# An antibody Fv against a winged helix domain: notes on the interface

The chemical problem at this site is variety in a small space. The target is an ArnR1-like winged helix-turn-helix domain-containing protein from Methanomicrobia, and the sequence used may be one domain of it. The surface in question mixes acidic side chains, a few basic ones, and small greasy patches formed by valine, isoleucine, leucine and proline. A binder must place charge opposite charge while still covering the nonpolar ground between. The binder here is an antibody Fv, made of a heavy-chain and a light-chain variable domain. The structures are models, and each verdict on binding is also computed, from how a structure prediction model scored the interface; nothing was measured.

Target sequence: MNTEGMPLWKGTLDIPPKIGDDTKKMKRGVSTRSRWEIIQDILDVIVTTENRAKKTRIMKMAYLDWKNFQRHFGFLIDSGFIVEIDDPSEGTVYGLTRRGKELRSKLKDLELVVSV

Starting binder, heavy chain then light chain: VH: EVKLEESGAELVRPGASVTLSCAASGYTFTDHLMHWVKQPPVGGLEWIGTLHPEKGATAYNQNFKGRATLTADKSSSTAYMELRSLTSEDSAVYYCTRGSPLPSPDTVIPALEYWGQGTSVTVSS VL: DIQMTQSPSSLSASLGGKVTITCQSSQDINFVVGWYQHKPGKGPRLLIHYADDLGPDIPSRFSGSGSGRDYSFSISNLEPEDTATYYCLQLRKFPYTFGAGTKLELK

Structure prediction before any mutation:
Amino acid sequence: MNTEGMPLWKGTLDIPPKIGDDTKKMKRGVSTRSRWEIIQDILDVIVTTENRAKKTRIMKMAYLDWKNFQRHFGFLIDSGFIVEIDDPSEGTVYGLTRRGKELRSKLKDLELVVSV
Amino acid sequence: EVKLEESGAELVRPGASVTLSCAASGYTFTDHLMHWVKQPPVGGLEWIGTLHPEKGATAYNQNFKGRATLTADKSSSTAYMELRSLTSEDSAVYYCTRGSPLPSPDTVIPALEYWGQGTSVTVSS
Amino acid sequence: DIQMTQSPSSLSASLGGKVTITCQSSQDINFVVGWYQHKPGKGPRLLIHYADDLGPDIPSRFSGSGSGRDYSFSISNLEPEDTATYYCLQLRKFPYTFGAGTKLELK
Repeated sequence: MNTEGMPLWKGTLDIPPKIGDDTKKMKRGVSTRSRWEIIQDILDVIVTTENRAKKTRIMKMAYLDWKNFQRHFGFLIDSGFIVEIDDPSEGTVYGLTRRGKELRSKLKDLELVVSV
Repeated sequence: EVKLEESGAELVRPGASVTLSCAASGYTFTDHLMHWVKQPPVGGLEWIGTLHPEKGATAYNQNFKGRATLTADKSSSTAYMELRSLTSEDSAVYYCTRGSPLPSPDTVIPALEYWGQGTSVTVSS
Repeated sequence: DIQMTQSPSSLSASLGGKVTITCQSSQDINFVVGWYQHKPGKGPRLLIHYADDLGPDIPSRFSGSGSGRDYSFSISNLEPEDTATYYCLQLRKFPYTFGAGTKLELK
């Protein structure tokens, strides 16, 4: 459990919803996303920023406040889905590990199965 | 066949400067960070700094900041380290080492994958 | 700076045996650790990166494991050429820092 008293894997409502590219962003309310939708959005932001994303950019583009961001992002780092590294030109950057790319792929596959 | 060829042994006086070279072949020079590591005669390994060969950006261990300068020549695929104001404590073997590919959609995990043979520097009065 | 506490400082072992070396970091490094072999007169050699991934052309008798702050490295089926000094290295944060090393001798 995190310090907010929420189990990290709680609830079957965390199954990612159907995805339409741009319409997903427009139709989904930020405060109503499941945990897995939030995770998928974080992973997608990192991929779309060439696997070299800065922390604040991830938070902003995934439409998260600081508290929710820290909870989900910390889980992803501690579980080995995201790696934090230093770069001499960019400072601290974040990328998906092999496990993170696999998680993202499986979340997309599950979403396709559920939506079809 | 990745290869890092380092320059030959140096015998220098205290207070002088030395420039060591590391000629890279067998890969695209600008796709990987280049690092430098010190091996003193007694003791373990110490990271000196890192160079981004395309951008010229650097990061240094504070123990060498102000005395070490890392540069590269992209046209010759050669990295350089200048070490200034030498003392006897700078007597060591110095390695260049190529990092894993720069972060990209396919690769993100840092490692020091290939190493030069080392350059011996002896500082003697 | 992240401190890497490597243990033991030296080992003696028999051919065909197995040894294990540990490193503990002063803060979480989230698997961003490598293990290096160093022989006199040669540059270090990458054996393991990202805690448990074999480097290029490294035989599977070398292995790594661990998470958080606690990491282990093992060599099985020891061979005479395994006589060397071994280092862990964290690459999570600048400055990159090595463990103090473990000198392995074969009898």

Residues are numbered sequentially along each chain, not by an antibody numbering scheme. On the target, the acidic residues include Glu50, Asp78, Glu84, Asp86, Asp87 and Glu90, the basic ones Arg52, Arg98 and Lys101, and the nonpolar ones Ile77, Val83, Ile85, Pro88 and Leu96. In the starting model, light-chain Arg92 paired with target Glu84, light-chain Asp53 with target Arg98, and heavy-chain Lys55 with target Glu90. Each trial below changed the running best, which was replaced only when a trial was predicted to improve on it.

Trial 1. The edit was lysine in place of heavy-chain Thr50, in the H2 loop. With it in place, binding to the target was predicted to be far weaker than for the running best, which stayed as it was. Thr50 had rested against target Pro88. The model could not place Lys50 reliably, so its contacts cannot explain the loss. One plausible inference is that a long charged side chain suits the neighbourhood of a proline poorly.

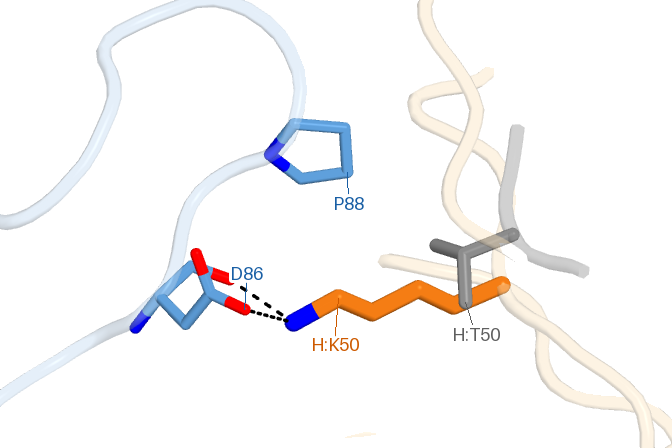
Heavy-chain lysine in place of Thr50, with target Asp86 and Pro88; the old side chain is gray, the new one orange and the target's residues blue. Dashes in these pictures mark polar contacts in a single prediction; the discussion ignores those that don't recur across predictions.

Trial 2. Two edits came together: tyrosine in place of heavy-chain Pro105, in the H3 loop, and glutamate in place of light-chain Asp53, in L2. Swapping them in gave a binder predicted to be stronger, and it became the running best. Pro105 had made a backbone hydrogen bond to target Lys101; Tyr105 gave that up for slight contact with target Glu50 and Asn51. Glu53 kept the salt bridge to target Arg98, as expected when one acid replaces another. Elsewhere, heavy-chain Asp106 gained a salt bridge with target Lys101, and heavy-chain Val108 a backbone-to-backbone hydrogen bond with target Leu96. The pair cannot be separated, so neither edit earns the credit alone.

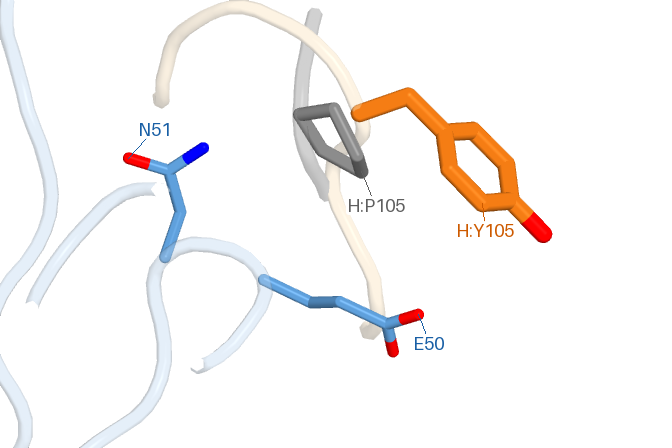
Heavy-chain tyrosine in place of Pro105, with target Glu50 and Asn51.

Trial 3. The edit was valine in place of heavy-chain Pro110, near the end of H3. Engagement with the target was predicted to be preserved, at about the level of the running best, and the edit was not carried forward. Both side chains lay against target Val83. Both are compact and nonpolar, which probably explains why the exchange mattered so little.

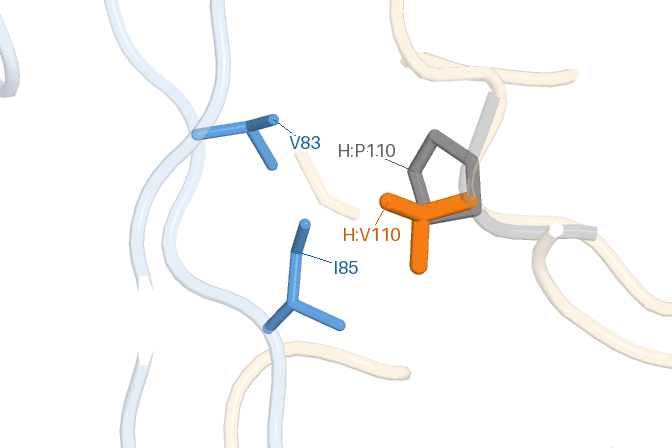
Heavy-chain valine in place of Pro110, with target Val83 and Ile85.

Trial 4. The edits were glycine in place of heavy-chain Ala57, in H2, and lysine in place of light-chain Asn30, in L1. With both installed, the binder was predicted to be superior, and it became the running best. Ala57 had touched target Pro88 and Ser89; Gly57 instead made a backbone hydrogen bond to Ser89. Asn30 had packed on target Ile77 and hydrogen-bonded to target Asp78. Lys30 kept the first contact and turned the second into a salt bridge, a sensible match of opposite charges. Heavy-chain His52 and Lys55 also settled against Ser89. How much each edit contributed is unknown.

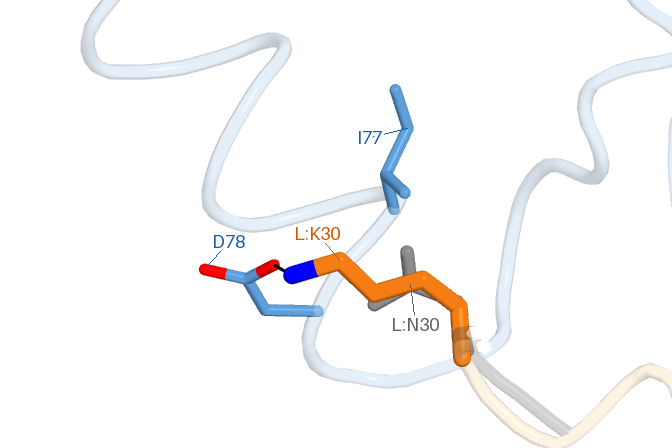
Light-chain lysine in place of Asn30, with target Ile77 and Asp78.

Trial 5. The edit was isoleucine in place of heavy-chain Leu33, in H1. Under this variant, interaction with the target was predicted to be essentially unaffected, and the running best stood. Leu33 had packed on target Pro88, and Ile33 did the same. The two side chains are equal in size and equally nonpolar, so a near tie is unsurprising.

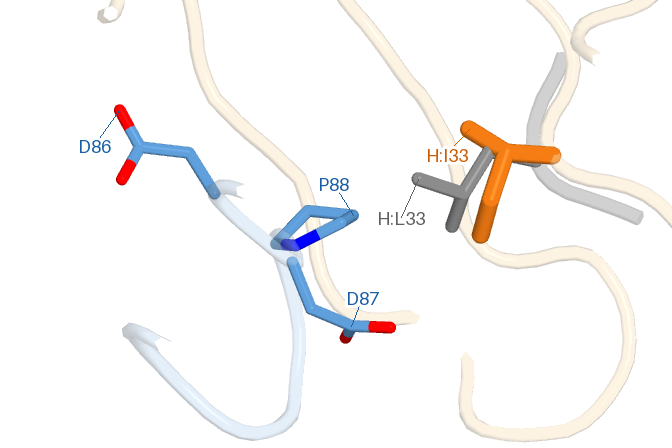
Heavy-chain isoleucine in place of Leu33, with target Asp86, Asp87 and Pro88.

Trial 6. The edits were leucine in place of heavy-chain Gly56, in H2, and lysine in place of light-chain Tyr50, in L2. Binding was predicted to be far weaker than for the running best, which was kept. Position 56 only grazed target Ser89, before and after. Tyr50 had covered target Gly80, Val83 and Thr97, whereas Lys50 held no lasting contact. Losing that aromatic cover is the likelier cause, though the edits were made together and several H3 contacts also changed.

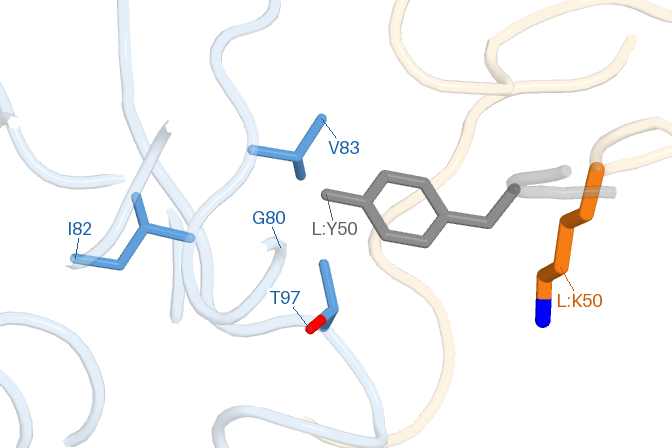
Light-chain lysine in place of Tyr50, with target Gly80, Ile82, Val83 and Thr97.

Trial 7. The edit was histidine in place of light-chain Tyr96, in L3. The result was a binder predicted to perform just like the running best, which was left unchanged. Tyr96 had only brushed target Asp86, and His96 reached nothing steadily. With so little contact at stake, there was probably little to lose.

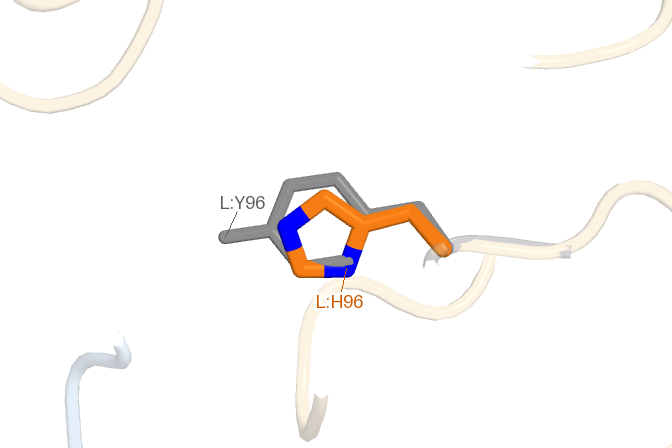
Light-chain histidine in place of Tyr96, with the old binder laid onto the new pose and no target residue close enough to be drawn.

Trial 8. The edits were tyrosine in place of heavy-chain Leu102 and histidine in place of heavy-chain Tyr105, both in H3. Engagement was predicted to be about the same, and neither edit was carried forward. Leu102 had made only passing contact with target Glu50, Arg52 and Asp87; Tyr102 kept only a touch on Arg52. Tyr105 had packed on Glu50, while His105 lost contact. A backbone-to-backbone hydrogen bond between heavy-chain Ser104 and Glu50 also vanished. The contacts would suggest some cost, and they do not explain why none was predicted.

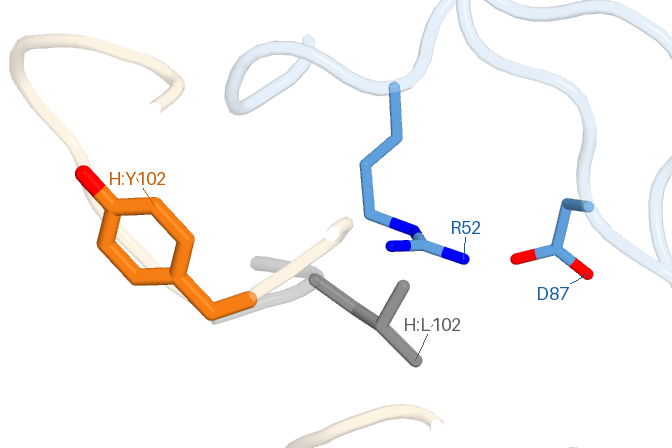
Heavy-chain tyrosine in place of Leu102, with target Arg52 and Asp87.

Trial 9. The edits were phenylalanine in place of heavy-chain Leu51, in H2, and proline in place of light-chain Val32, in L1. The binder was predicted to be equivalent to the running best, which remained in place. Leu51 had hardly met target Pro88, and Phe51 did not meet it at all. Val32 had packed on target Val83, where Pro32 made only faint contact. Heavy-chain Thr107 gained packing on target Leu96, which may have offset part of this.

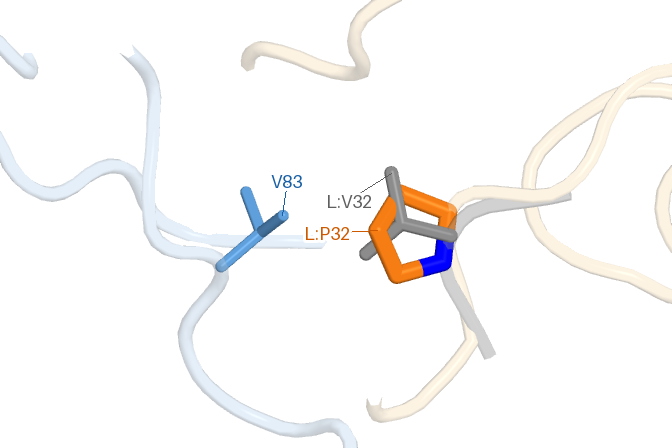
Light-chain proline in place of Val32, with target Val83.

Trial 10. The edit was arginine in place of light-chain Tyr50, the L2 position seen in trial 6. Interaction with the target was predicted to be disfavoured, and the running best stayed. Arg50 kept its packing on target Thr97 and formed a side-chain hydrogen bond to the backbone of target Gly80. It lost the packing on Gly80 and Val83, however, and sat near target Arg99. Like charges repel, which may have added to the loss of nonpolar cover.

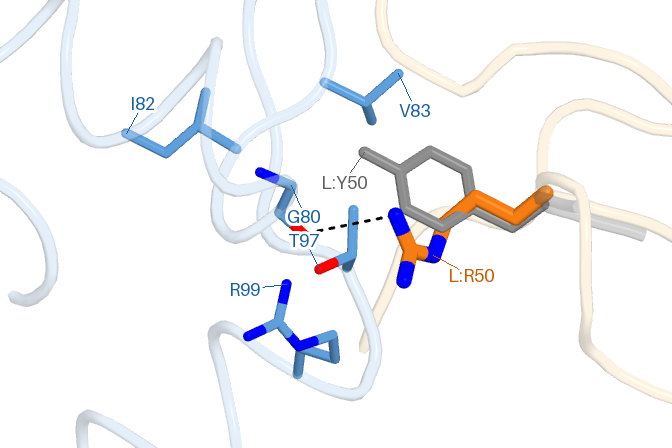
Light-chain arginine in place of Tyr50, with target Gly80, Ile82, Val83, Thr97 and Arg99.

Trial 11. The edits were tyrosine in place of heavy-chain Leu33, in H1, and threonine in place of light-chain Phe31, in L1. Binding was predicted to be weaker than for the running best, so neither was adopted. Tyr33 kept the packing on target Pro88 and added packing and a hydrogen bond with target Asp87. Phe31 had packed on target Gly80, but the smaller Thr31 reached nothing. The loss at position 31 may have outweighed the gain at 33, but the pairing leaves this unproven.

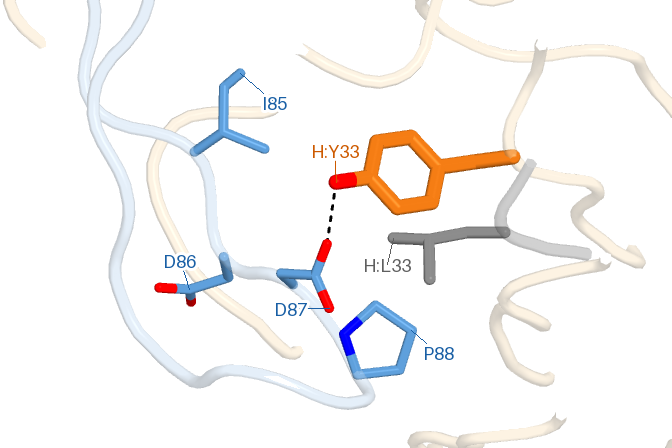
Heavy-chain tyrosine in place of Leu33, with target Ile85, Asp86, Asp87 and Pro88.

Trial 12. The edits were leucine in place of heavy-chain Asp106, in H3, and asparagine in place of light-chain Lys93, in L3. Together they gave a binder predicted to be weaker, and the running best was retained. Asp106 had bridged to target Lys101 and made a backbone hydrogen bond to target Asn51; Leu106 merely skimmed both. Asn93 gained hydrogen bonds to target Glu84 and Asp86. An uncharged leucine cannot replace a salt bridge, which probably weighed most here.

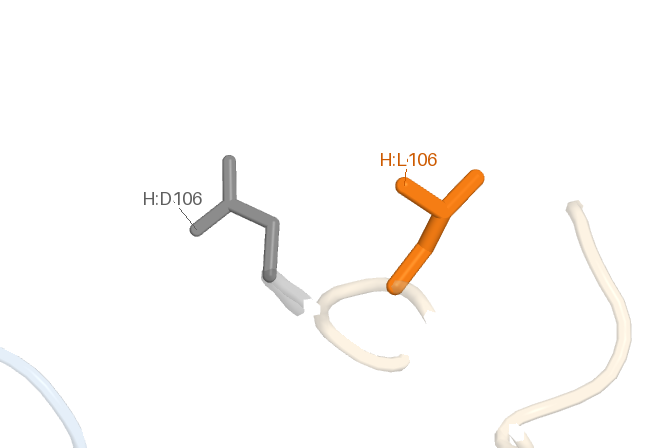
Heavy-chain leucine in place of Asp106, with the old binder laid onto the new pose and no target residue close enough to be drawn.

Trial 13. The edits were valine in place of heavy-chain Leu51, in H2, and arginine in place of light-chain Glu53, in L2. Engagement with the target was predicted to be severely impaired, and the running best stood. Position 51 made the same faint contact with target Pro88 either way. Glu53 had bridged to target Arg98; Arg53 set positive against positive. That reversal is the likelier cause, though the edits were not tested apart.

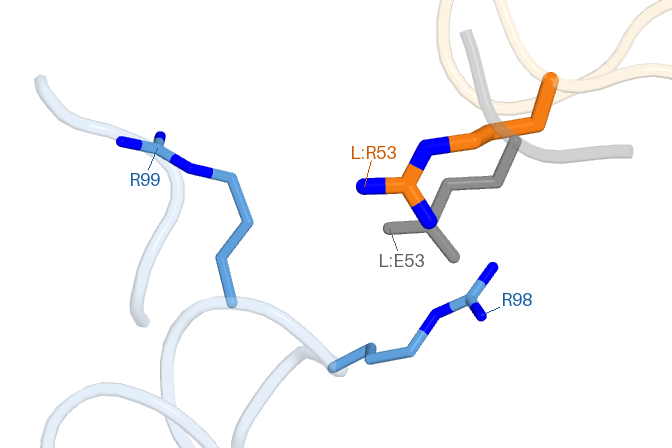
Light-chain arginine in place of Glu53, with target Arg98 and Arg99.

Trial 14. The edit was arginine in place of heavy-chain Pro103, in H3. With it installed, the binder was predicted to be superior, and it became the running best. Pro103 had made only slight contact with target Glu50 and Arg52. Arg103 packed on both and formed a salt bridge with Glu50. The new charge pairing probably helped, even with Arg52 close by. Neighbouring H3 contacts also rearranged.

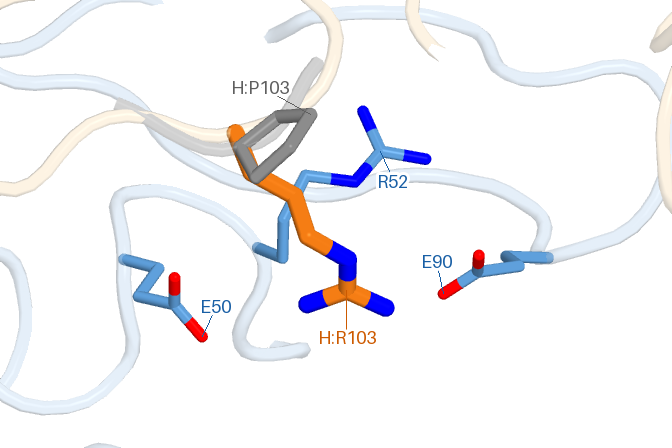
Heavy-chain arginine in place of Pro103, with target Glu50, Arg52 and Glu90.

Trial 15. The edit was isoleucine in place of light-chain Phe94, in L3. Interaction with the target was predicted to be disfavoured, and the edit was dropped. Phe94 had packed on target Asp86 and Pro88 and made a backbone hydrogen bond to Asp86. Ile94 kept only marginal contact with Asp86. The smaller, non-aromatic side chain probably covered this ground less well.

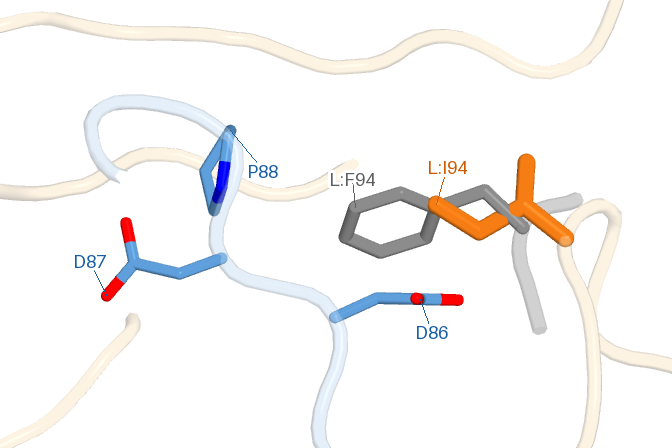
Light-chain isoleucine in place of Phe94, with target Asp86, Asp87 and Pro88.

Trial 16. The edit was glutamine in place of light-chain Phe31, in L1. Binding was predicted to be weaker than for the running best, which was kept. Phe31 had packed on target Gly80; Gln31 only just met target Arg98. The whole modelled pose shifted too, so contacts changed well beyond this residue. A polar side chain seems a poor substitute for the aromatic ring, but the shift blurs the reason.

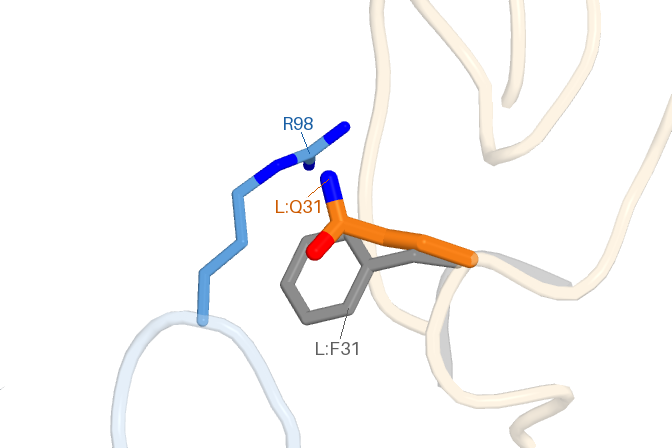
Light-chain glutamine in place of Phe31, with target Arg98 and the old binder laid onto the new pose.

Trial 17. The edits were tryptophan in place of heavy-chain Val108, in H3, and isoleucine in place of light-chain Phe31, in L1. The result was a binder predicted to be far weaker, and the running best was unchanged. Trp108 kept the packing on target Ile85 and the backbone-to-backbone hydrogen bond with target Leu96, and exchanged Asn51 for Val83. Ile31 lost the contact with target Gly80. Heavy-chain Ile109 and Pro110 also lost packing, perhaps because the bulky tryptophan disturbed the loop. The two edits cannot be judged separately.

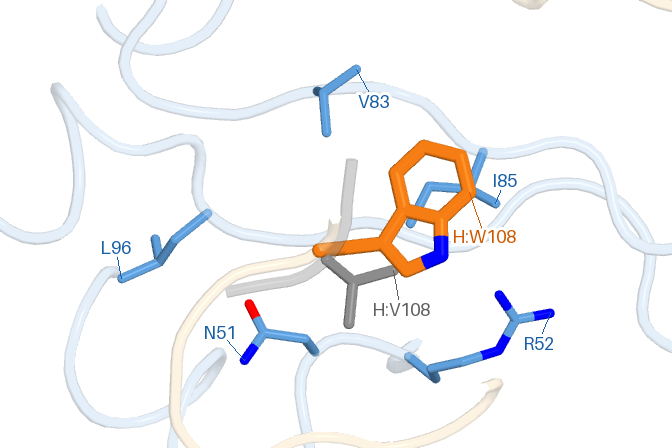
Heavy-chain tryptophan in place of Val108, with target Asn51, Arg52, Val83, Ile85 and Leu96.

The overall best was therefore the design from trial 14, predicted to bind far more strongly than the start. It carries heavy-chain Gly57, Arg103 and Tyr105, and light-chain Lys30 and Glu53.

Final binder, heavy chain then light chain: VH: EVKLEESGAELVRPGASVTLSCAASGYTFTDHLMHWVKQPPVGGLEWIGTLHPEKGGTAYNQNFKGRATLTADKSSSTAYMELRSLTSEDSAVYYCTRGSPLRSYDTVIPALEYWGQGTSVTVSS VL: DIQMTQSPSSLSASLGGKVTITCQSSQDIKFVVGWYQHKPGKGPRLLIHYADELGPDIPSRFSGSGSGRDYSFSISNLEPEDTATYYCLQLRKFPYTFGAGTKLELK

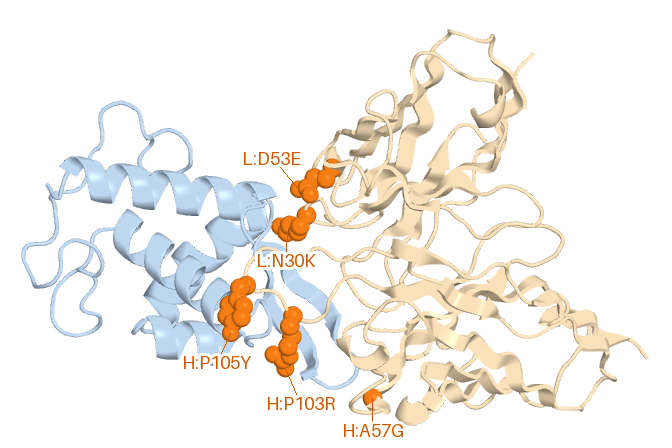
The whole final complex, with the target pale blue, the binder pale orange, and the side chains that differ from the start shown as orange spheres.

What does this target want from a binder? The predictions favor aromatic cover from the light chain. Phe94 suits Asp86 and Pro88, and Tyr50 suits Gly80, Val83 and Thr97; lysine and arginine both fared worse at position 50. Phe31 also looks valuable, since threonine, glutamine and isoleucine all came with losses, though two of those trials carried a second edit and the third shifted the pose.

The predictions also favor matched charge. Heavy-chain Arg103 opposite Glu50 has the clearest support, having been tested alone. An acid at light-chain 53 opposite Arg98, light-chain Lys30 opposite Asp78, and heavy-chain Asp106 opposite Lys101 fit the same pattern, but each was tested only alongside another edit. Positive charge near Arg98 and Arg99 is best avoided.

Around Pro88, the predictions favor a small Thr50 over lysine, and leucine or isoleucine equally at heavy-chain 33. Some positions look forgiving: valine served as well as proline at heavy-chain 110, and histidine as well as tyrosine at light-chain 96. Such places offer freedom for other design goals, but little expected gain in binding.